# Redesigning a nanobody against a FeoA-like protein

The target was a ferrous iron transporter FeoA-like domain-containing protein from Actinomycetes.

Target sequence: MNALSLAKAPIGQPLTLVRAEGTPESCRRLSALGIRRGAQVLLMHTTAGGGRVMQVAGSRIALDRSMLGKLFVEPAPCDDDLGGTAA

Starting nanobody, numbered sequentially along the chain: EVQLVESGGGVVQPGRSLRLSCAASGFSVSDDFMHWVRQAPGKGLEWIGNINPLGTTSYNPSLKSLVTISRDDSTNTLYLQMNSLRAEDTAIYYCARIAWDTKTGRFRRYWGKGTLVTVSS

The two are predicted to dock like this:
């Protein structure tokens, strides 16, 4: 419903991958990196080439702008409040 | 053990400035996104802004002209500078870290205890 392209998604907010477009080969390569439906991702920053670096499965991966446009996310249900471990 | 301890809160007159600190231990403040968030009494949480590992900041558009986030990697401390304070800025201010938790396969939020800022004449 509220899926966003990863190219447009907010940086610094946990997200869940809900859809990936592309060839089966490209989707297999992405899945090998942990980029698959249901994975939580976090966009870290943009790169000089219009891409973005994201954290997924504990690793940081750079994706170019074209690939970002083929990945769709929604906010992760990582607790609607600022919950988690509180002091 | 990850810990976040905010300080610098207190009572301040409208129109004045205040700098809050967040002392971190158990991780480097430059490893992950660090955020500032506030909660006014009886209200929901309001995101103020964040800073990424490269030092790039982003802010809530409604607060952007009033706040500045910075950090000092040598003291492992995150800062929030607030200017032109108003009564509506009265809130508990928290720093927060978002980091990958390998045990759960999810990102988790780690919070400080908060520091109270009261803007009052």
């Amino acid at each position: 419903m509220n899926a966003l392209s990863l190219a447009k998604a907010p940086i610094g907010q946990p997200l869940t991958l809900v859809r990936a477009e592309g060839t089966p080969e490209s989707c297999r390569r992405l899945s090998a990196l942990g980029i698959r439906r249901g994975a939580q991702v976090l966009l870290m920053h943009t790169t000089a080439g219009g891409g973005r670096v994201m954290q997924v499965a504990g690793s940081r991966i750079a994706l170019d702008r074209s690939m970002l446009g083929k990945l769709f996310v929604e906010p992760a249900p990582c607790d609607d409040d600022l919950g988690g471990t509180a002091a | 053990e990850v810990q976040l301890v905010e300080s610098g809160g207190g009572v301040v007159q409208p129109g004045r400035s205040l700098r809050l600190s967040c002392a971190a231990s158990g991780f480097s403040v430059s490893d992950d996104f660090m955020h500032w968030v506030r909660q006014a009494p009886g209200k929901g949480l309001e995101w103020i802004g964040n800073i990424n590992p490269l030092g790039t900041t982003s802010y809530n558009p409604s607060l952007k002209s009033l706040v500045t986030i910075s950090r000092d990697d040598s003291t492992n401390t995150l800062y929030l500078q607030m200017n032109s304070l108003r009564a509506e800025d009265t809130a508990i201010y928290y720093c927060a870290r978002i980091a990958w938790d390998t045990k759960t396969g999810r990102f988790r939020r780690y919070w400080g205890k908060g520091t109270l800022v009261t803007v009052s004449s």

All structures and binding outcomes here were computed, not measured.

## Candidate 1: F33L, P53I, W100F

The binder's Phe33, in CDR1, lay against the target's Ile11, Gly12 and Met44. Its Pro53, in CDR2, also touched Met44, and its Trp100, in CDR3, covered target Ala57 and Gly58.

These replacements likely made a poorer binder than the starting design, which remained the incumbent. No reliable pose emerged. Smaller side chains at 33 and 100 may have covered less surface, and removing proline may have loosened CDR2.

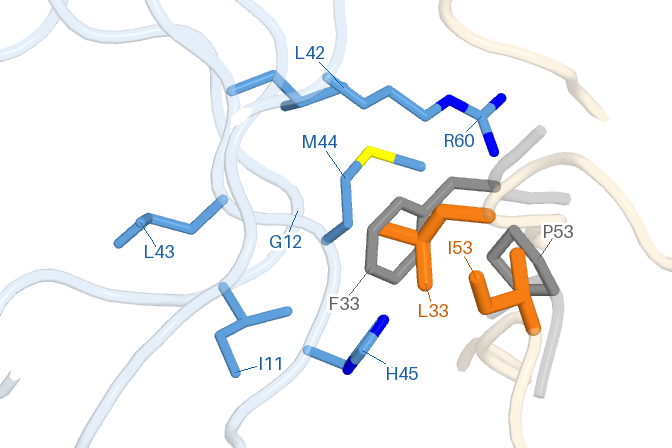
F33L and P53I near target Ile11, Gly12 and Met44, with old side chains gray, new ones orange and target residues blue. Dashes in these pictures mark polar contacts in a single prediction; a bond that most other predictions lack is treated as absent in the text.

## Candidate 2: D32S, W100P

Binder Asp32 only grazed target Arg60, while binder Trp100 rested on target Ala57 and Gly58.

Computed binding for this pair was far weaker, and the binder could not be placed with confidence. Proline restricts the backbone and cannot donate a backbone hydrogen bond, so it may have distorted CDR3.

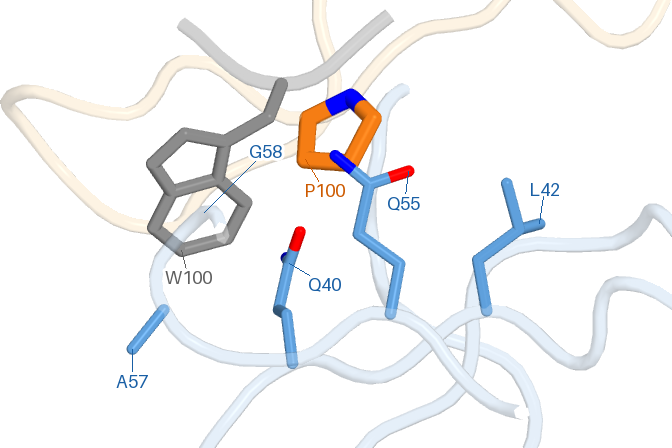
W100P laid onto the earlier design's pose, beside target Gln40, Ala57 and Gly58.

## Candidate 3: N52F, W100F

Phenylalanine replaced both the binder's Asn52, which hydrogen-bonded to the backbone of target Met44, and its Trp100, which touched target Ala57 and Gly58.

With these changes, the complex was predicted to form far less readily. There was no trustworthy pose to inspect, but a ring at 52 may have been too bulky so close to the target's backbone.

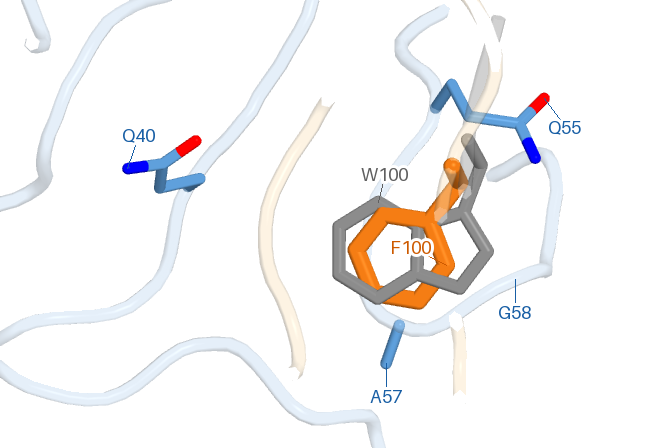
W100F with target Gln40, Gln55, Ala57 and Gly58.

## Candidate 4: L54E, T56Y, R108K

The binder's Leu54 leaned on target His45. Its Thr56 and Arg108 had no lasting contact with the target.

The result was likely a better binder, and it became the incumbent. The new Glu54 formed a salt bridge with target Arg60 and a hydrogen bond to target His45, against which the new Tyr56 also settled. Lys108 found no steady partner. Elsewhere, binder Asn50 gained a hydrogen bond to the backbone of target Ile11, while binder Asp31 lost its backbone bond to Arg60. Charge pairing and ring packing in CDR2 plausibly explained the gain, though neither was tested alone.

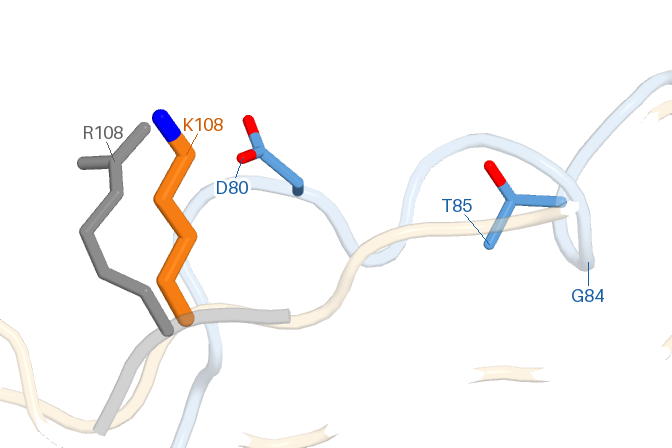
R108K with target Asp80, Gly84 and Thr85.

## Candidate 5: N52S, Y56H, R109E

Binder Asn52 bonded to the backbone of target Met44, and binder Tyr56 lay on target His45. The binder's Arg109 touched target Cys78 and paired with target Asp81.

The calculation gave weaker binding, in a different pose. Ser52 and His56 held no steady contacts, and Glu109 met target Pro10. Reversing a positive charge beside the target's acidic Asp79 to Asp81 stretch may have pushed CDR3 away.

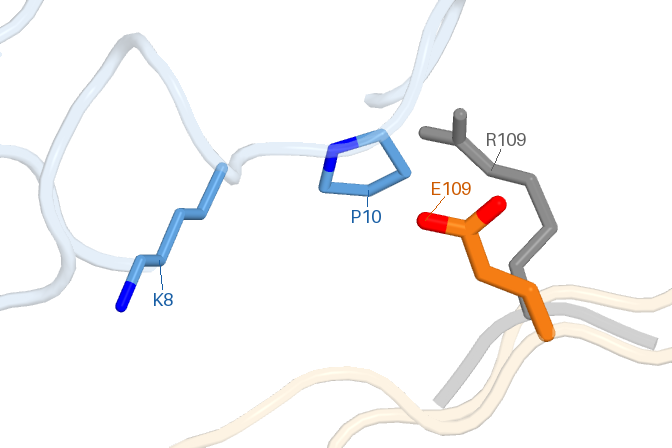
R109E near target Lys8 and Pro10, with the old binder laid onto the new pose.

## Candidate 6: F33M, Y56T, R106N

The incumbent's Phe33 nestled among target Ile11, Gly12, Leu42, Leu43 and Met44, and its Tyr56 met target His45. Its Arg106 touched target Gln40, bonded to the backbone of target Pro77 and paired with target Asp79.

After these replacements, the complex was expected to form less readily. The binder docked differently, with Met33 skimming target Thr16, Val18 and Glu74, and Thr56 and Asn106 disengaged. Giving up aromatic packing and a charge pair together probably undermined the original site.

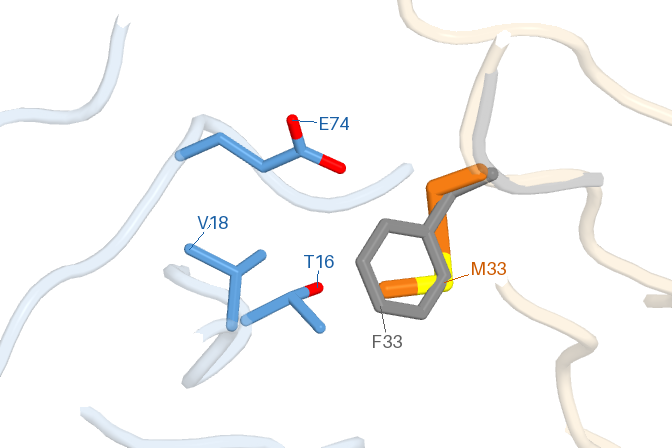
F33M near target Thr16, Val18 and Glu74, with the old binder overlaid on the new pose.

## Candidate 7: N52S, S58T, I98V

The binder's Asn52 bonded to the backbone of target Met44, its Ser58 brushed target Ile11, and its Ile98 sat on target Pro14.

This candidate was likely a better binder than the incumbent and took its place. Val98 kept the Pro14 contact, while Ser52 and Thr58 had no steady partners. Binder Glu54 even lost its hydrogen bond to target His45, so the contacts did not explain the gain. The Asn52 hydrogen bond was apparently dispensable.

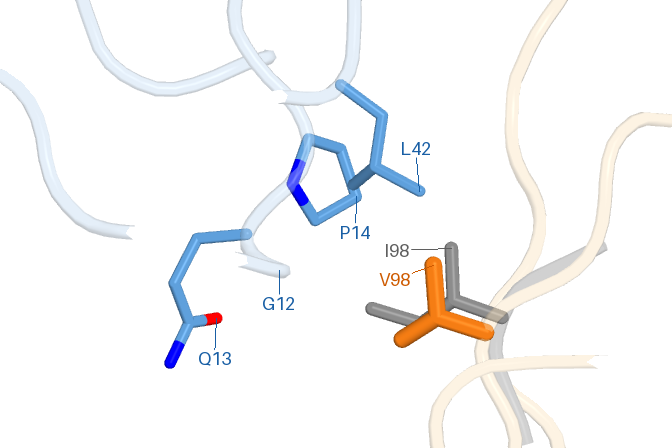
I98V with target Gly12, Gln13, Pro14 and Leu42.

## Candidate 8: F33I, N50L, V98D

Binder Phe33 contacted target Ile11, Gly12, Leu42 and Met44. Nearby, binder Asn50 bonded to the Ile11 backbone, and binder Val98 touched target Pro14.

Modelled binding was much weaker. Ile33 retained only Leu42 and Met44, Leu50 made glancing contacts without the hydrogen bond, and Asp98 lay against Leu42. Putting a charge on a nonpolar surface while depriving a backbone group of its partner could both have been costly.

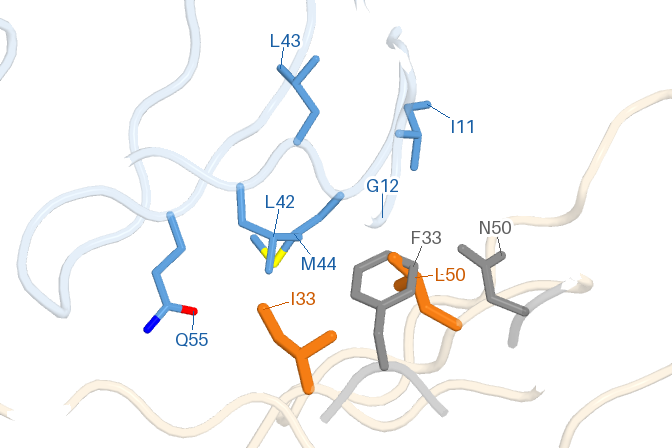
F33I and N50L with target Ile11, Gly12, Leu42 and Met44.

## Candidate 9: W100L, T104K

In the binder's CDR3, Trp100 touched target Ala57, and Thr104 had no persistent contact.

With this pair, the complex was predicted to form more readily, and the candidate became the incumbent. Leu100 rested against target Gln40, while Lys104 stayed free. Binder Gly105 gained a backbone hydrogen bond to Gln40 as binder Phe107 lost its own, and Phe107 now reached target Ala76 and Cys78. Leucine may have let the loop reseat, or lysine may have complemented the target's acidic stretch from a distance.

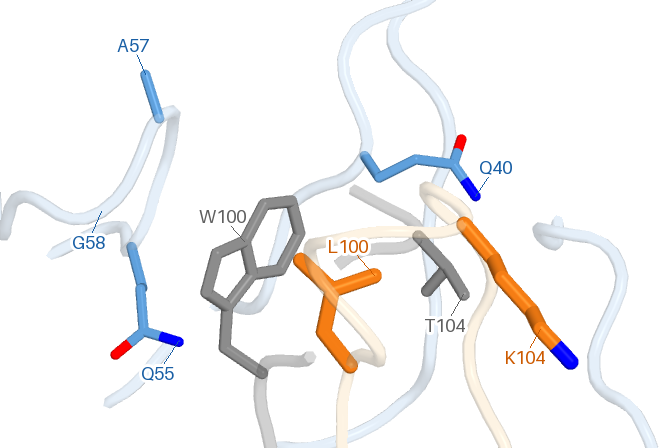
W100L and T104K with target Gln40, Gln55, Ala57 and Gly58.

## Candidate 10: Y56G, K103R, K108R

Binder Tyr56 covered target His45, and binder Lys103 had no steady partner. The binder's Lys108 by now lay along target Asp79 and Asp81, forming a salt bridge with the latter.

These replacements likely produced a far poorer binder. Arg108 preserved the salt bridge and Arg103 remained free, but Gly56 lost His45, and the recent gains at binder Gly105 and Phe107 disappeared. The missing ring was a plausible cause, although the arginines may also have disturbed CDR3.

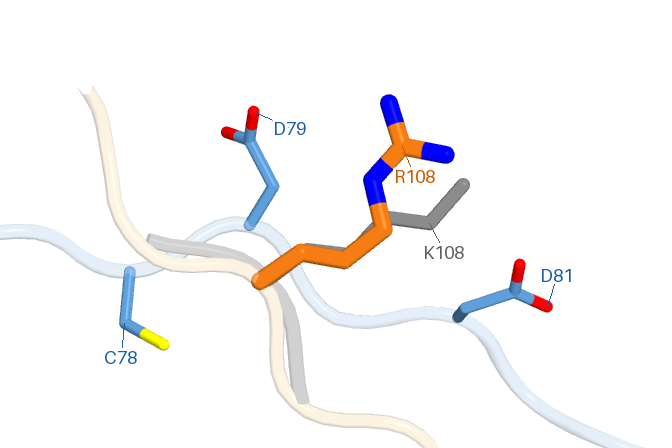
K108R with target Cys78, Asp79 and Asp81.

## Candidate 11: F33L, E54G, Y56G

The incumbent's Phe33 touched target Ile11, Gly12 and Met44. Its Glu54 paired with target Arg60, and its Tyr56 rested on target His45.

Computed binding fell sharply, with no dependable pose. The glycines removed the side chains that reached Arg60 and His45, and probably made CDR2 floppier as well.

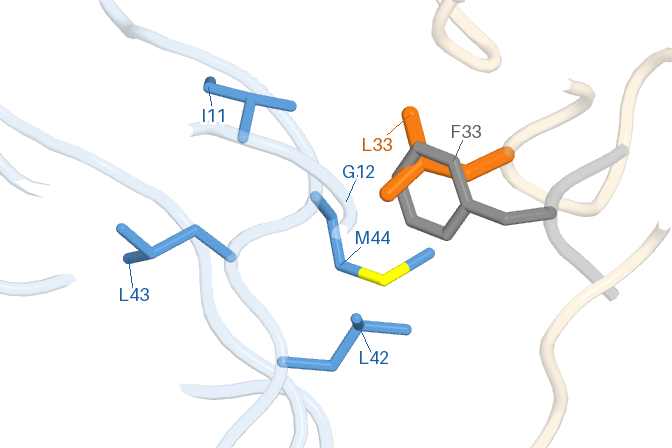
F33L with target Ile11, Gly12 and Met44.

## Candidate 12: F33L, E54G, Y56T

The same binder residues changed, this time with threonine at 56. Again they had faced the target's Ile11, Gly12 and Met44 patch, its Arg60 and its His45.

This complex was expected to form much less readily than the incumbent's, and its pose was uncertain. Threonine in place of glycine brought no rescue, suggesting that flexibility at 56 was not the whole problem.

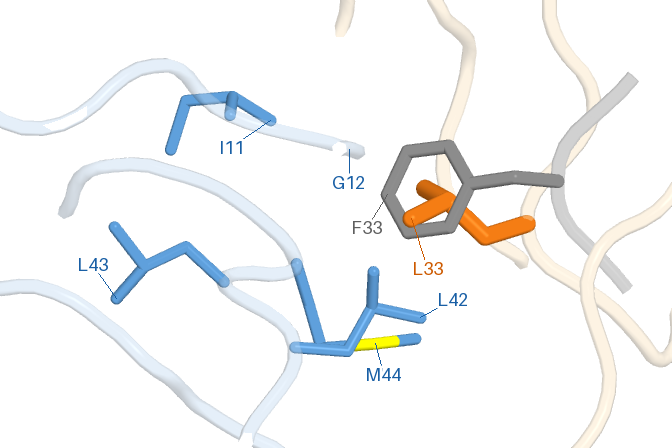
F33L beside target Ile11, Gly12, Leu42, Leu43 and Met44.

## Candidate 13: Y56L, R109F, Y110H

The binder's Tyr56 touched target His45, and its Tyr110 touched target Asp81. Its Arg109 contacted target Cys78, paired with target Asp80 and made backbone-to-backbone hydrogen bonds with target Asp79 and Asp81.

The candidate was likely a much poorer binder. In a different pose, Phe109 lay among target residues including Pro75, Pro77 and Thr85, Leu56 grazed target Arg36 and Arg37, and His110 had no steady contact. Phenylalanine cannot pair with aspartate, which may have helped dislodge CDR3.

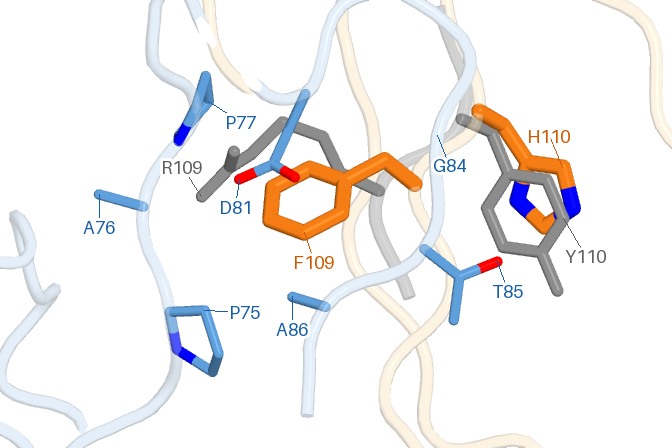
R109F and Y110H near target Pro75, Pro77, Asp81 and Thr85, with the old binder laid onto the new pose.

## Candidate 14: H35Q, R106K

Binder His35 hydrogen-bonded to the backbone of target Gly12, and binder Arg106 formed a salt bridge with target Asp79.

Predicted binding was far weaker, and the pose changed. Gln35 only brushed target Pro75, while Lys106 met target Gln13. Hydrogen-bonding ability and charge had both been preserved, so exact side-chain shape seemed to matter at one or both positions.

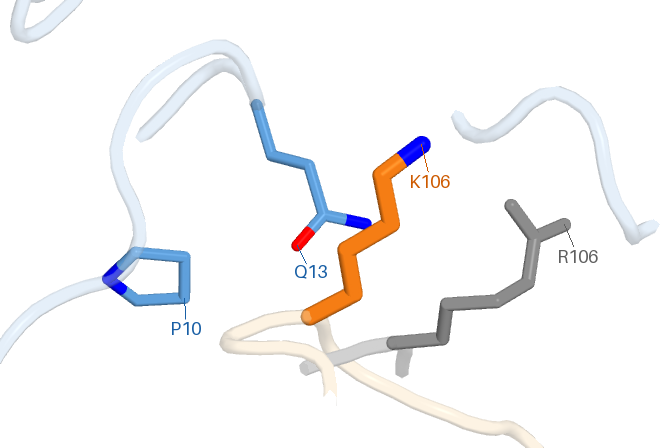
R106K near target Pro10 and Gln13, with the old binder overlaid on the new pose.

## Candidate 15: F33R, Y56W, R106I

The binder's Phe33 sat against target Ile11, Gly12 and Met44, its Tyr56 met target His45, and its Arg106 paired with target Asp79.

With these replacements, the modelled complex formed far less readily. The binder repositioned, placing Arg33 on target Thr16 and Trp56 on target Arg37, with Ile106 unengaged. A charge probably suited the nonpolar patch poorly, and isoleucine could not replace the salt bridge.

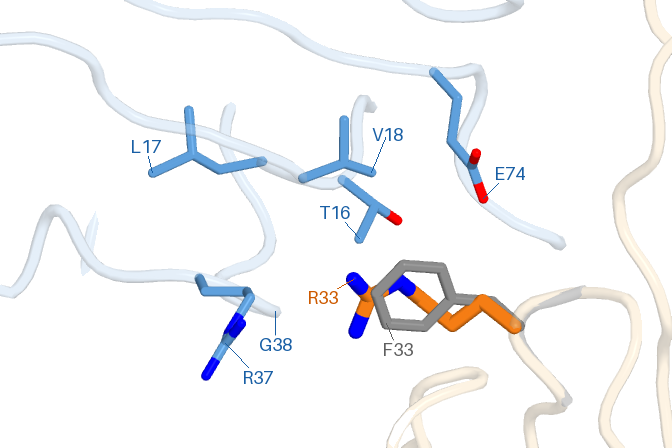
F33R near target Thr16, Val18 and Glu74, with the old binder laid onto the new pose.

## Candidate 16: N50Y, E54S, Y56Q

In the binder's CDR2, Asn50 bonded to the backbone of target Ile11, Glu54 paired with target Arg60, and Tyr56 lay on target His45.

Changing them together likely gave a far poorer binder, with no convincing pose. Tyrosine may have crowded position 50, while the other replacements gave up a charge and a ring.

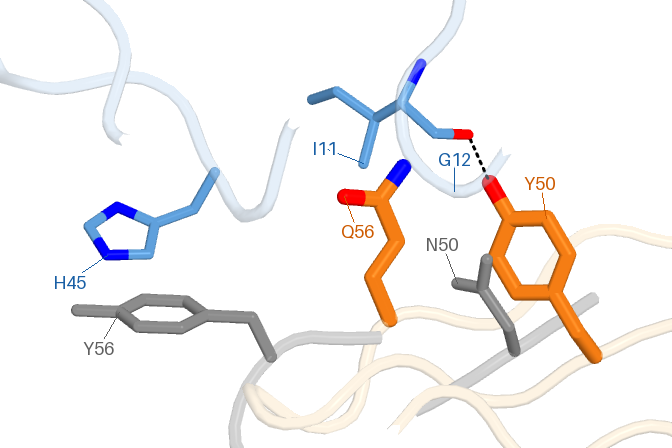
N50Y and Y56Q with target Ile11, Gly12 and His45.

## Candidate 17: S52R, F107M

Binder Ser52 just reached target Met44. Binder Phe107 was surrounded by the target's Pro14, Gln40, Val41, Leu42, Ala76 and Cys78, and its backbone bonded to that of target Asp79.

Binding was computed to be much weaker, and no reliable pose was found. Flexible methionine may have filled the ring's site poorly. Arginine at 52, like phenylalanine earlier, may also have been too large.

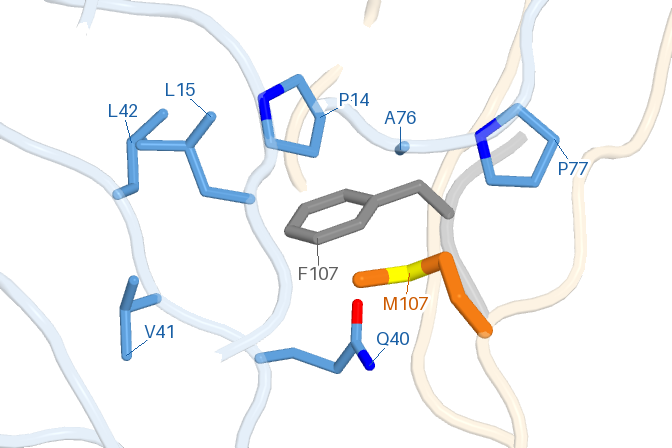
F107M with target Pro14, Gln40, Val41, Leu42 and Ala76.

## Candidate 18: Y56T, R106K

The incumbent's Tyr56 rested on target His45, and its Arg106 paired with target Asp79.

After these changes, the complex was predicted to form far less readily. The pose shifted, Thr56 held no steady contact, and Lys106 lay against target Gln40 instead of pairing with Asp79. Binder Phe107 regained its backbone bond to Gln40 but lost target Ala76 and Cys78. Losing the tyrosine ring, arginine's reach or both could have accounted for the drop.

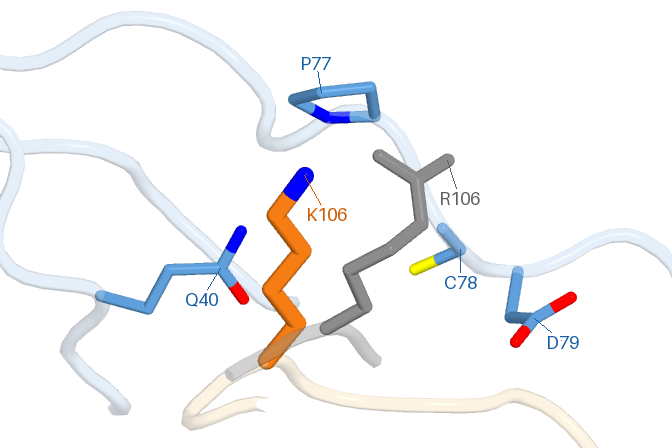
R106K with target Gln40, Pro77, Cys78 and Asp79.

## The best design and what the target wanted

Candidate 9 was the best overall, predicted to bind far better than the starting nanobody. It carried L54E, T56Y and R108K from candidate 4, then N52S, S58T and I98V from candidate 7, plus its own W100L and T104K.

Final sequence: EVQLVESGGGVVQPGRSLRLSCAASGFSVSDDFMHWVRQAPGKGLEWIGNISPEGYTTYNPSLKSLVTISRDDSTNTLYLQMNSLRAEDTAIYYCARVALDTKKGRFKRYWGKGTLVTVSS

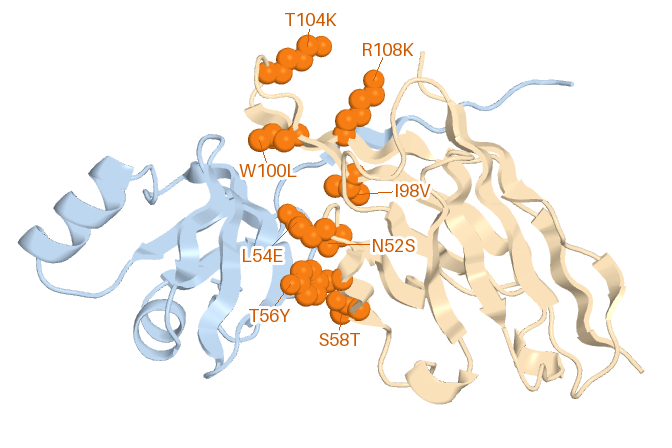
The whole final complex, with the target pale blue, the binder pale orange and side chains that differ from the start as orange spheres.

The final interface was modelled with confidence, but replacements always came in groups, so preferences at single positions remained inferences.

On the target's nonpolar surface, the predictions favored aromatic anchors: binder Phe33 against target Ile11, Gly12 and Met44, and binder Phe107 among target Pro14, Val41, Leu42 and their neighbors. The binder's smaller Pro53, Val98 and Leu100 filled in against target Met44, Pro14 and Gln40, respectively. Where the target offered backbone groups at Gly12 and Ile11, the favored binder partners were the polar His35 and Asn50.

In CDR2, the predictions favored acidic Glu54 opposite target Arg60 and Tyr56 against target His45. Every candidate that replaced that tyrosine fared worse, even with another ring. In CDR3, they favored positive charge along the target's acidic stretch, with binder Arg106, Lys108 and Arg109 pairing with target Asp79, Asp81 and Asp80, respectively. Backbone hydrogen bonds from binder Arg109 and Trp111 reinforced that edge.

The predictions disfavored binders that lost the rings at 33, 56 or 107, added bulk at 50 or 52, placed charge at 33 or 98, or put proline at 100. They also favored keeping Glu54 and the arginines at 106 and 109, with even lysine at 106 appearing only in candidates predicted to bind far more weakly.